This site asks a binder to cover exposed hydrophobic side chains that sit among charged residues and loop backbone, without leaving those polar groups short of partners. The target is a DUF177 domain-containing protein from Lentisphaerota, possibly one domain of it, and the binder is a nanobody. All structures and binding outcomes here are computed predictions, and none comes from an assay.

Target sequence: MIKIFTSRITYDGIIVEGEEPSEIFELDNERGLIAASPLKYKLKITPINGGYLATGSAEAIFELICDKCLAHFKERVKNSDICHLYENYHASELDLTEDIREDILILLPHRFMCSESCKGICFKCGTNLNIKQCSCHDTEKPDSVWNELNNLKI

Starting nanobody: QVQLQESGGGLVQAGGSLRLSCAASGSIGSFLYVGWYRQAPGKQRELVAHSIGESNIKYADSVKGRFTISRDNAKNTVYLQMNSLKPEDTAVYYCNAATYRSGGRLRTYWGQGTQVTVSS

The predicted pose of the binder on its target:
């Protein structure tokens, strides 16, 4: 939880730094996510008329399964442009948890790729074609999936 | 939705054996990728073994020669045979499966995990 008592926020603002365990991301198990590092953050919170402004940065490292070749890789995700306005805020505690979580998650791509030039895998034998070729023939791969993978060349 | 449920965990003495099972609600033979991961306290989840397609099988170096991944498509079950267990094998073990859906999008499923504890 990323929370701060509003009584600690001076008119000049306050800087808060920390780490939250990776459970903060609340990622479901249906994505190609193997692991996440703790969420690291550094935020400045300043009072404004009737509320607070939170600015700063956050980052995490994700271990992912490549959507094309199924290899494992790590991806650093950093948001250096965090900016949240909390208007008409009267509670004794400012809870930044959901907003900082979403600032990182919005930067995750819809598809996880180990490289732009990834060659993928053979759908029959499972060979990683970035490492070696196999001898499988076209009659043994799904045409629709192959066509869609070719269309995803980046 | 595909659901994965692990079983076969428990407490075992060092040098012992366990076989983990992962039952799938859908056809496991339709999954291109099946795998086992583990997570020890205070550590990140790591690959133990995976099987991709017909012939691509990989093991973590720390388990090579001791662990064997297999699947039985008739029973919709993935197995991890764990022999010569060591205290450092103590972890929660997770089953994982993945396949490509229409549109080339990878769909990944995880089980809830089963505890393995190896005492010295």
């Amino acid at each position: 939880m990323i929370k701060i008592f509003t009584s600690r926020i001076t008119y000049d603002g306050i800087i808060v730094e920390g780490e939250e365990p990776s459970e903060i991301f609340e990622l479901d198990n249906e994505r190609g996510l193997i692991a996440a590092s703790p969420l690291k953050y550094k935020l400045k919170i300043t009072p404004i008329n009737g509320g607070y402004l939170a600015t700063g940065s956050a980052e995490a490292i994700f271990e992912l399964i490549c959507d094309k070749c199924l290899a494992h890789f790590k991806e650093r995700v950093k948001n250096s442009d965090i900016c949240h306005l909390y208007e008409n805020y009267h509670a004794s505690e400012l809870d930044l948890t959901e907003d900082i979580r979403e600032d990182i998650l919005i930067l995750l791509p819809h598809r996880f790729m180990c490289s732009e030039s990834c060659k993928g895998i053979c759908f029959k034998c499972g060979t990683n074609l970035n490492i070696k070729q196999c001898s499988c023939h076209d009659t043994e791969k799904p045409d629709s999936v192959w066509n869609e993978l070719n269309n995803l060349k980046i | 939705q595909v659901q994965l449920q692990e079983s076969g965990g428990g407490l075992v003495q060092a040098g012992g054996s366990l076989r983990l099972s992962c039952a799938a609600s859908g056809s496991i033979g339709s999954f291109l990728y099946v795998g086992w991961y583990r997570q020890a306290p205070g550590k990140q989840r790591e690959l133990v073994a995976h099987s991709i397609g017909e012939s691509n099988i990989k093991y973590a170096d720390s388990v090579k020669g001791r662990f064997t991944i297999s699947r039985d498509n008739a029973k919709n079950t993935v197995y991890l045979q764990m022999n010569s267990l060591k205290p450092e094998d103590t972890a929660v073990y997770y089953c994982n499966a993945a396949t490509y859906r229409s549109g080339g999008r990878l769909r990944t499923y995880w089980g809830q995990g089963t505890q393995v504890t190896v005492s010295s």

Numbering runs sequentially along each chain and follows no antibody scheme. At the start, the nanobody's framework lies against target I34 and H72, CDR2 hydrogen-bonds to the backbone of target K124 to G126, and CDR1 and CDR3 meet around target L70 and F123. Each variant is made from the template, the best design so far, and compared with it. Substitutions are always in the nanobody.

L106→T replaces a CDR3 leucine that rests against target D67 and L70. The variant is predicted to bind much more weakly and is dropped. It has no reliable pose, so its contacts cannot be read, but a short, polar threonine plausibly covers target L70 poorly.

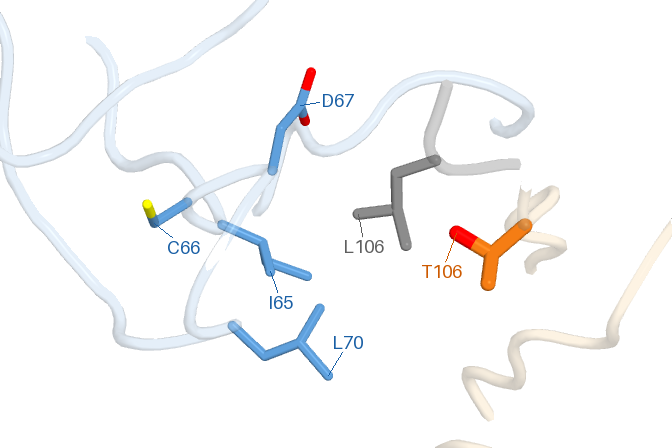
L106→T is overlaid on the earlier pose near target I65, D67 and L70, with the old side chain gray, the new one orange and target residues blue. In every panel, a dashed line is a polar contact in that particular model; the description keeps to bonds found in a majority of the models.

Y33→S + Y100→G removes two tyrosines. CDR1 Y33 touches target L70, while CDR3 Y100 contacts target D67 and F123 and hydrogen-bonds to the backbone of D67 and K68. Predicted affinity is about the same, and the template stays. S33 only grazes the target and G100 makes no lasting contact. The pose shifts and CDR2 loses hydrogen bonds, but binder A98 reaches target L70 and binder L106 reaches target K68 and F123, which may compensate.

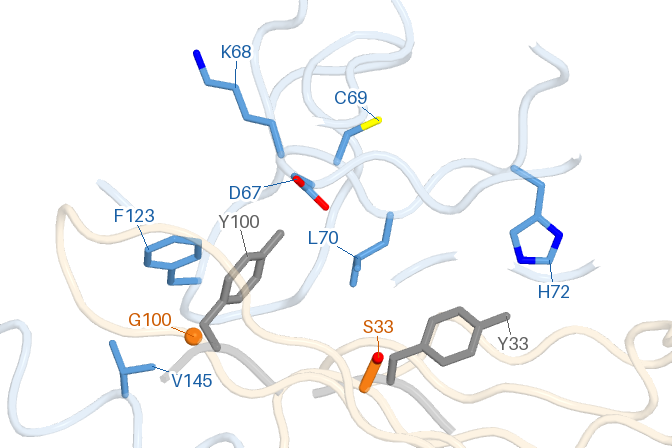
Y33→S + Y100→G is shown with target D67, K68, L70 and F123.

L106→M exchanges the leucine beside target D67 and L70 for a flexible, unbranched side chain. This is expected to reduce affinity and is not kept. The pose is again uncertain. Methionine is nonpolar too, so shape or rigidity probably matters here as well as hydrophobicity.

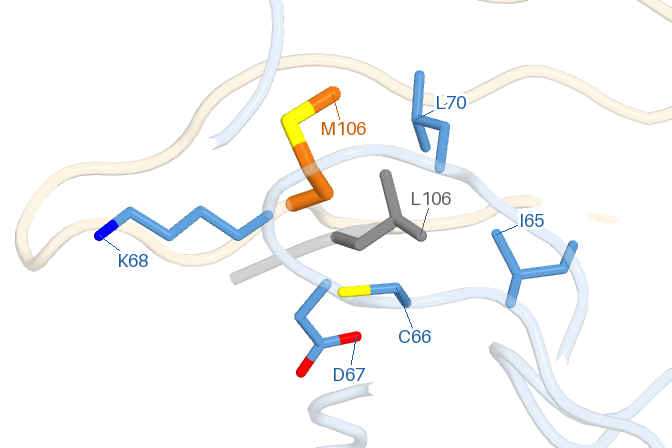
L106→M is shown with target D67, K68 and L70.

N96→V alters a residue at the base of CDR3 that just brushes target I65. A large drop in affinity is predicted, so the asparagine stays. No dependable pose emerges, and so slight a contact does not explain the loss. N96 might instead support the nanobody's own structure.

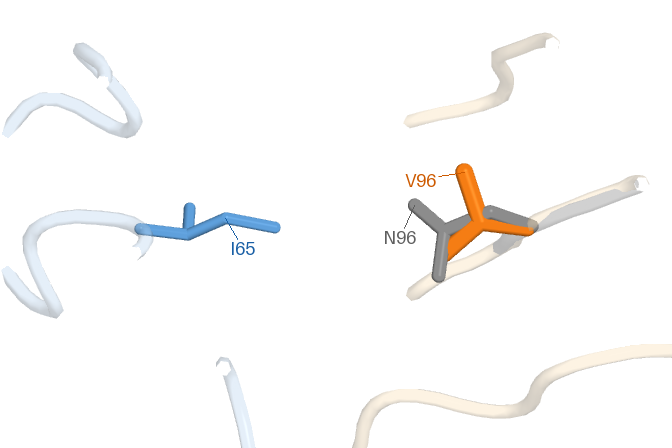
N96→V is overlaid on the earlier pose beside target I65.

L106→F puts an aromatic ring in place of the leucine that touches target D67 and L70. The variant is predicted to bind more tightly and becomes the template. F106 contacts target K68, L70, I121 and F123, and its backbone hydrogen-bonds to that of target D67. A broad, rigid ring seems to span this patch better than leucine, methionine or threonine. The pose also shifts: binder L32 and I52 leave target L70, binder E54 loses its backbone bond to target K124, and binder R105 comes up against the like-charged target R111.

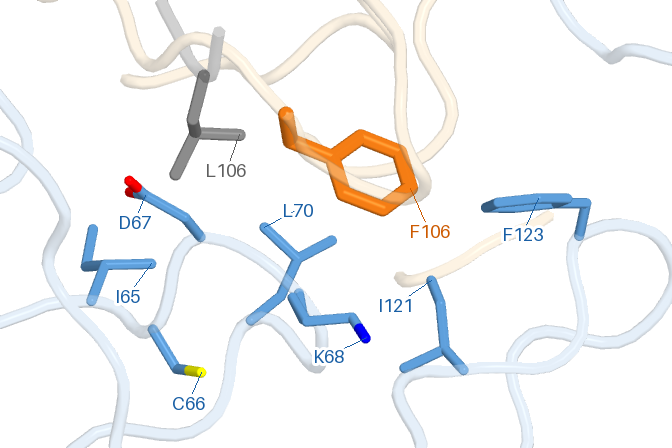
L106→F is shown with target D67, K68, L70, I121 and F123.

G103→D + R105→Y changes two CDR3 residues: a glycine in marginal contact with target K68, and the arginine next to target R111. Together they are expected to enhance affinity, and both are carried forward. D103 forms a salt bridge with target R111, and Y105 lies against target D67, K68, R111 and M113. Replacing repulsion with attraction is a likely reason, as is the new aromatic contact, but neither substitution is tested alone.

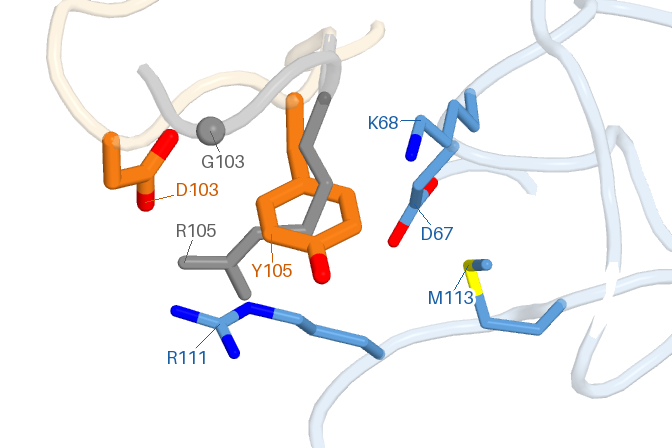
G103→D + R105→Y is shown with target D67, K68, R111 and M113.

Y33→A trims the CDR1 tyrosine that contacts target L70. Tighter binding is predicted, and the alanine joins the template. A33 hardly reaches the target, yet binder I52 returns to target L70 and binder E54 regains its backbone bond to target K124. With F106 now on L70, the tyrosine may have been crowding CDR2. The earlier serine here came with another substitution and before F106, so it does not test that idea.

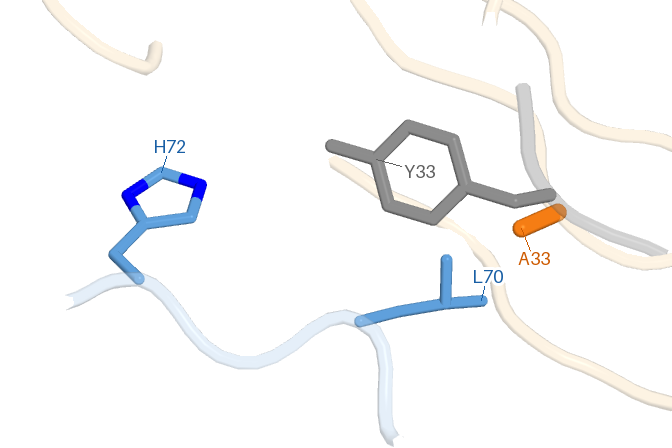
Y33→A is shown with target L70 and H72.

Y100→L replaces a tyrosine whose contact is now with target F123. Predicted affinity is essentially unchanged, and Y100 stays. Leucine touches the same phenylalanine, suggesting that this contact needs no aromatic ring.

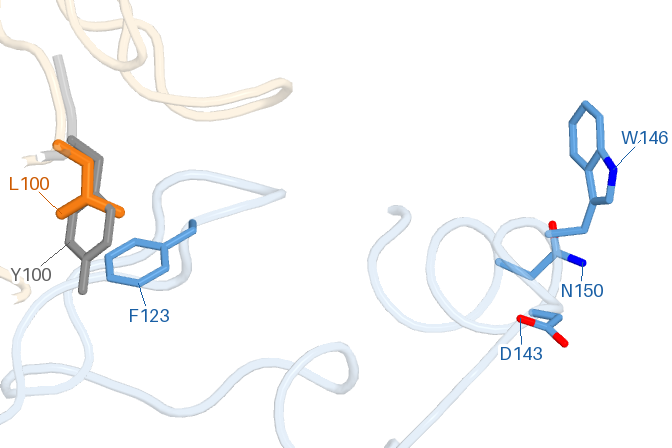
Y100→L is shown with target F123, W146 and N150.

G29→S adds a small polar side chain at a CDR1 position with no persistent target contact. The variant is predicted to bind about as well as the template and is set aside. Serine finds no partner on the target either.

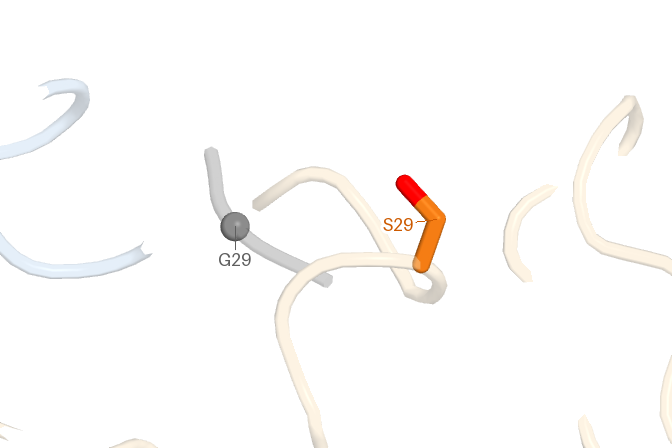
G29→S is shown with the old binder overlaid on the new pose and no target residue near enough to draw.

E54→Y + N56→L changes two CDR2 residues. E54 touches target K124 and pairs with its backbone, while N56 hydrogen-bonds to the backbone of target C125 and G126 and rests on G126. The pair is expected to reduce affinity sharply and is discarded. Y54 has no stable contact, and L56 touches G126 without the hydrogen bonds. The pose shifts, binder S55 loses its backbone pairing with target C125, and binder L32 leaves target F123. Bulky, hydrophobic side chains probably suit this exposed backbone poorly, though their separate effects are unknown.

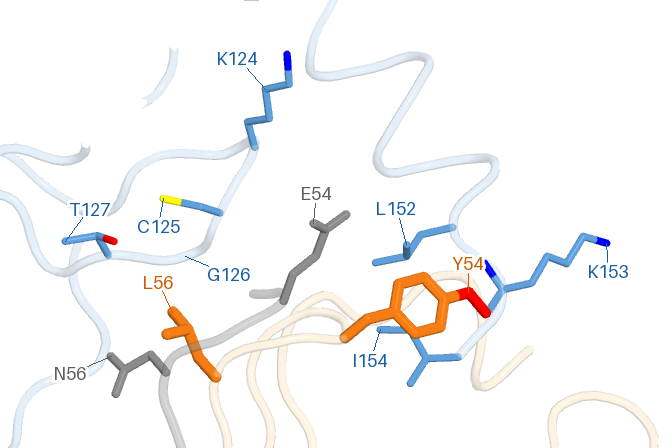
E54→Y + N56→L is shown with target K124, C125 and G126.

S30→M lengthens a CDR1 residue that has no regular partner on the target. Predicted binding is similar, so the template stands. M30 reaches target L149, but this peripheral helix contact apparently adds little.

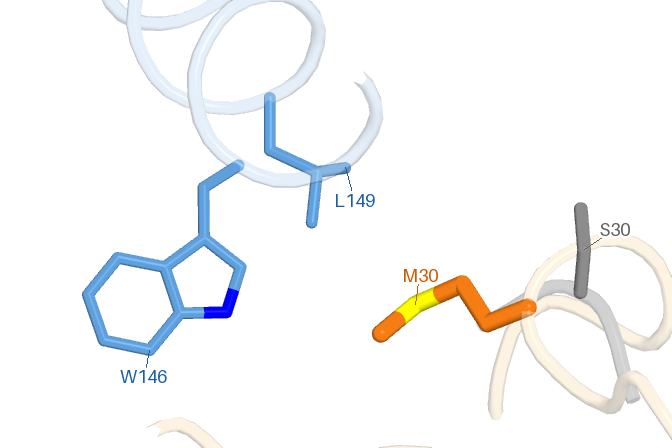
S30→M is shown with target W146 and L149.

F106→W + T108→V enlarges the CDR3 ring on target D67, K68, L70, I121 and F123, and replaces a threonine touching target R31 and G32. No clear change in affinity is predicted, and neither is kept. W106 retains the ring's contacts and adds a hydrogen bond to the backbone of target K68, while V108 touches target G32 and I65. Binder E54 and N56 lose backbone pairings, which may offset the gains.

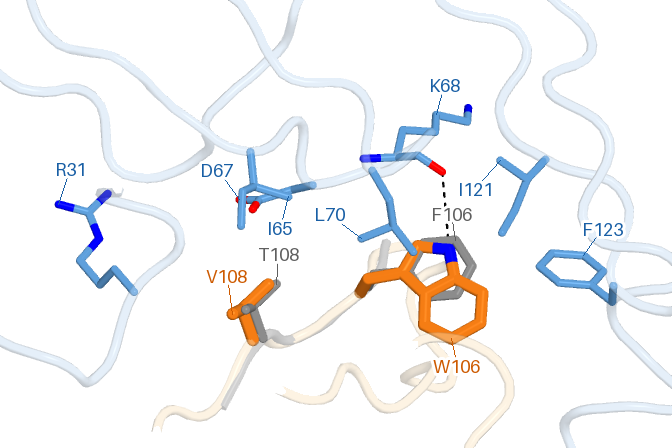
F106→W + T108→V is shown with target R31, I65, K68, L70 and F123.

S102→N changes a CDR3 serine that makes no sustained target contact. Affinity is expected to stay level, and serine remains. Asparagine is likewise unengaged, and a new contact between binder Y100 and target K141 brings no evident benefit.

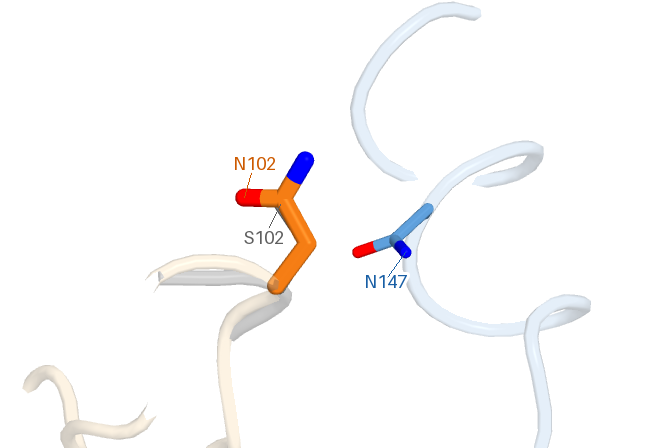
S102→N is shown with target N147.

I52→H replaces the CDR2 isoleucine lying against target L70 and G126. The variant is predicted to bind comparably and is not adopted. H52 keeps L70 and trades G126 for target I121, while binder A98 also meets L70. One set of contacts seems to stand in for the other.

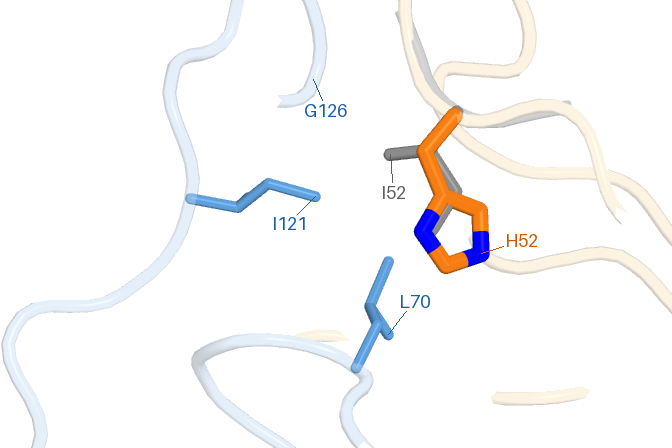
I52→H is shown with target L70, I121 and G126.

S102→T adds a methyl group to the unengaged CDR3 serine. Predicted affinity holds steady, as does the template. T102 touches target W146 and binder Y100 meets target K141, but as with asparagine, this position seems to matter little.

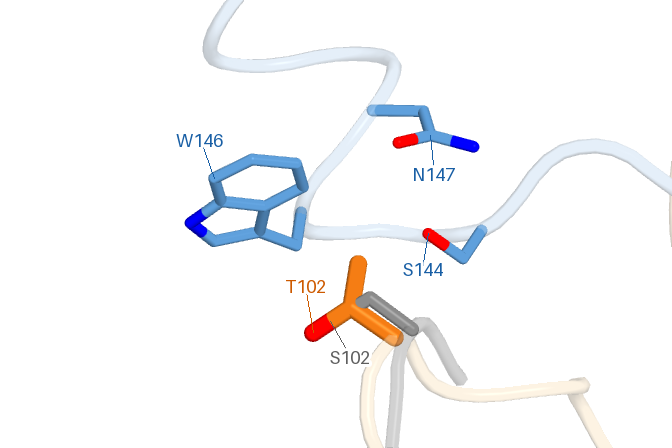
S102→T is shown with target S144, W146 and N147.

I28→T replaces a CDR1 isoleucine that contacts target L152. The variant is expected to bind much as before, and I28 is retained. Threonine gives up that contact while binder Y100 gains target K141, so the helix contact appears dispensable.

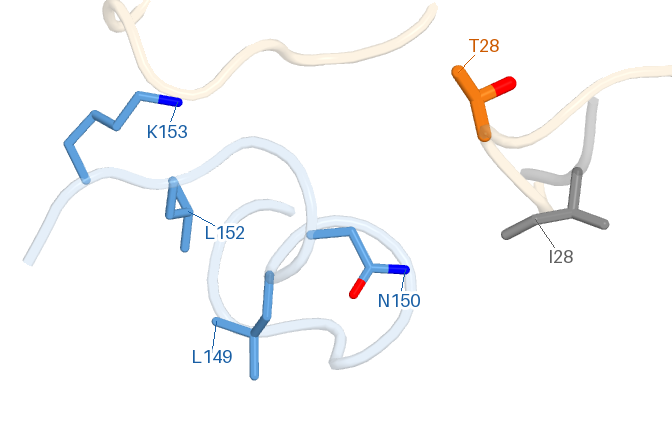
I28→T is shown with target L149 and L152.

Y100→F removes the hydroxyl from the tyrosine on target F123. This leaves predicted affinity about where it was, and the template is unchanged. F100 keeps the contact, which suggests, as leucine did, that the hydroxyl is unnecessary.

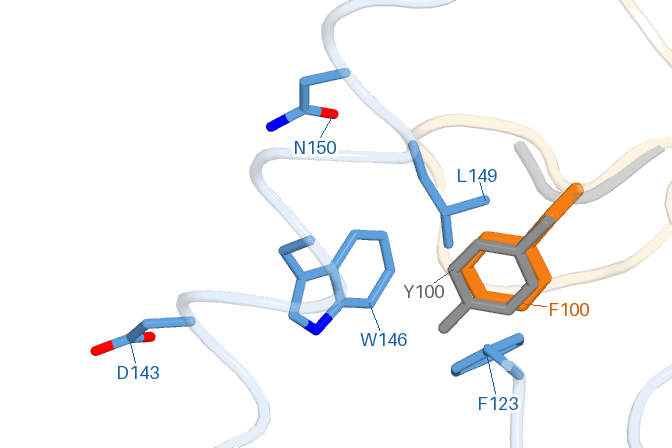
Y100→F is shown with target F123, W146 and L149.

N56→L + D103→Y replaces the asparagine bonded to the backbone of target C125 and G126, and the aspartate paired with target R111. The variant is predicted to bind more weakly and is dropped. L56 touches G126 without hydrogen bonding, and Y103 has no lasting contact. Binder L32, I52 and E54 also lose interactions. Lost polar pairing is the likely cost. Both variants containing L56 fare worse, but neither isolates it.

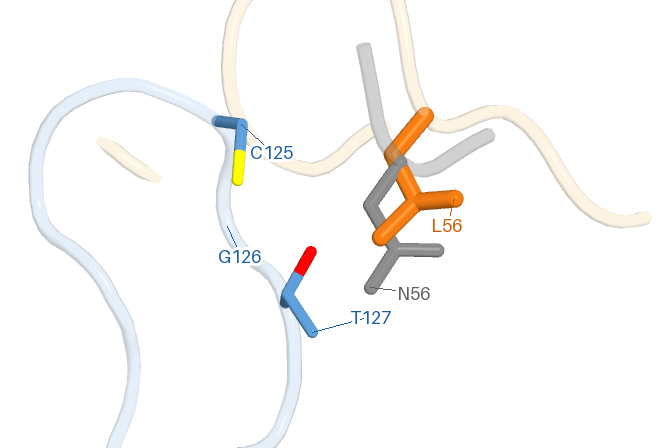
N56→L + D103→Y is shown with target C125, G126 and T127.

The best design carries Y33→A + G103→D + R105→Y + L106→F. It is predicted to bind much more tightly than the starting nanobody, with a confidently modelled interface.

Final nanobody: QVQLQESGGGLVQAGGSLRLSCAASGSIGSFLAVGWYRQAPGKQRELVAHSIGESNIKYADSVKGRFTISRDNAKNTVYLQMNSLKPEDTAVYYCNAATYRSDGYFRTYWGQGTQVTVSS

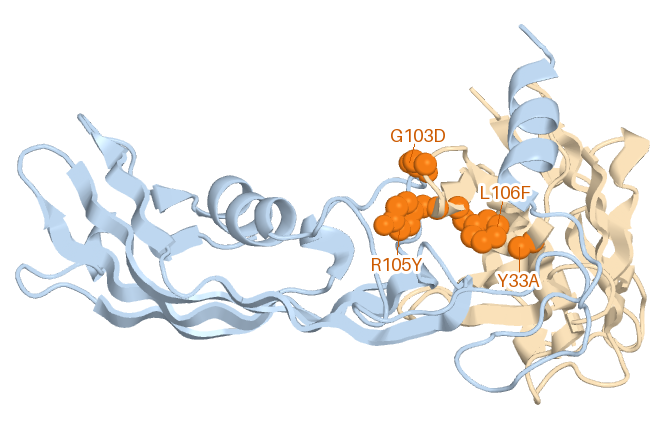
The whole final complex is shown with the target pale blue, the binder pale orange and the changed side chains as orange spheres.

The predictions favor an aromatic ring at binder position 106 over target L70, I121 and F123, with a small residue at binder 33. Near target R111 they favor an acid at binder 103 together with tyrosine at 105. They also favor keeping binder E54, S55 and N56 hydrogen-bonded along the backbone of target K124 to G126. Framework Y37, Q44, R45, L47 and W110 cover target N29 to A36 and H72, though no variant tests them. Binder positions 28, 29, 30, 52, 100 and 102 tolerate the substitutions tried, without clear gain. The predictions argue against threonine or methionine at 106 and valine at 96. They also argue against combinations that trade the polar partners at 54, 56 and 103 for hydrophobic bulk, and probably against a positive charge beside target R111.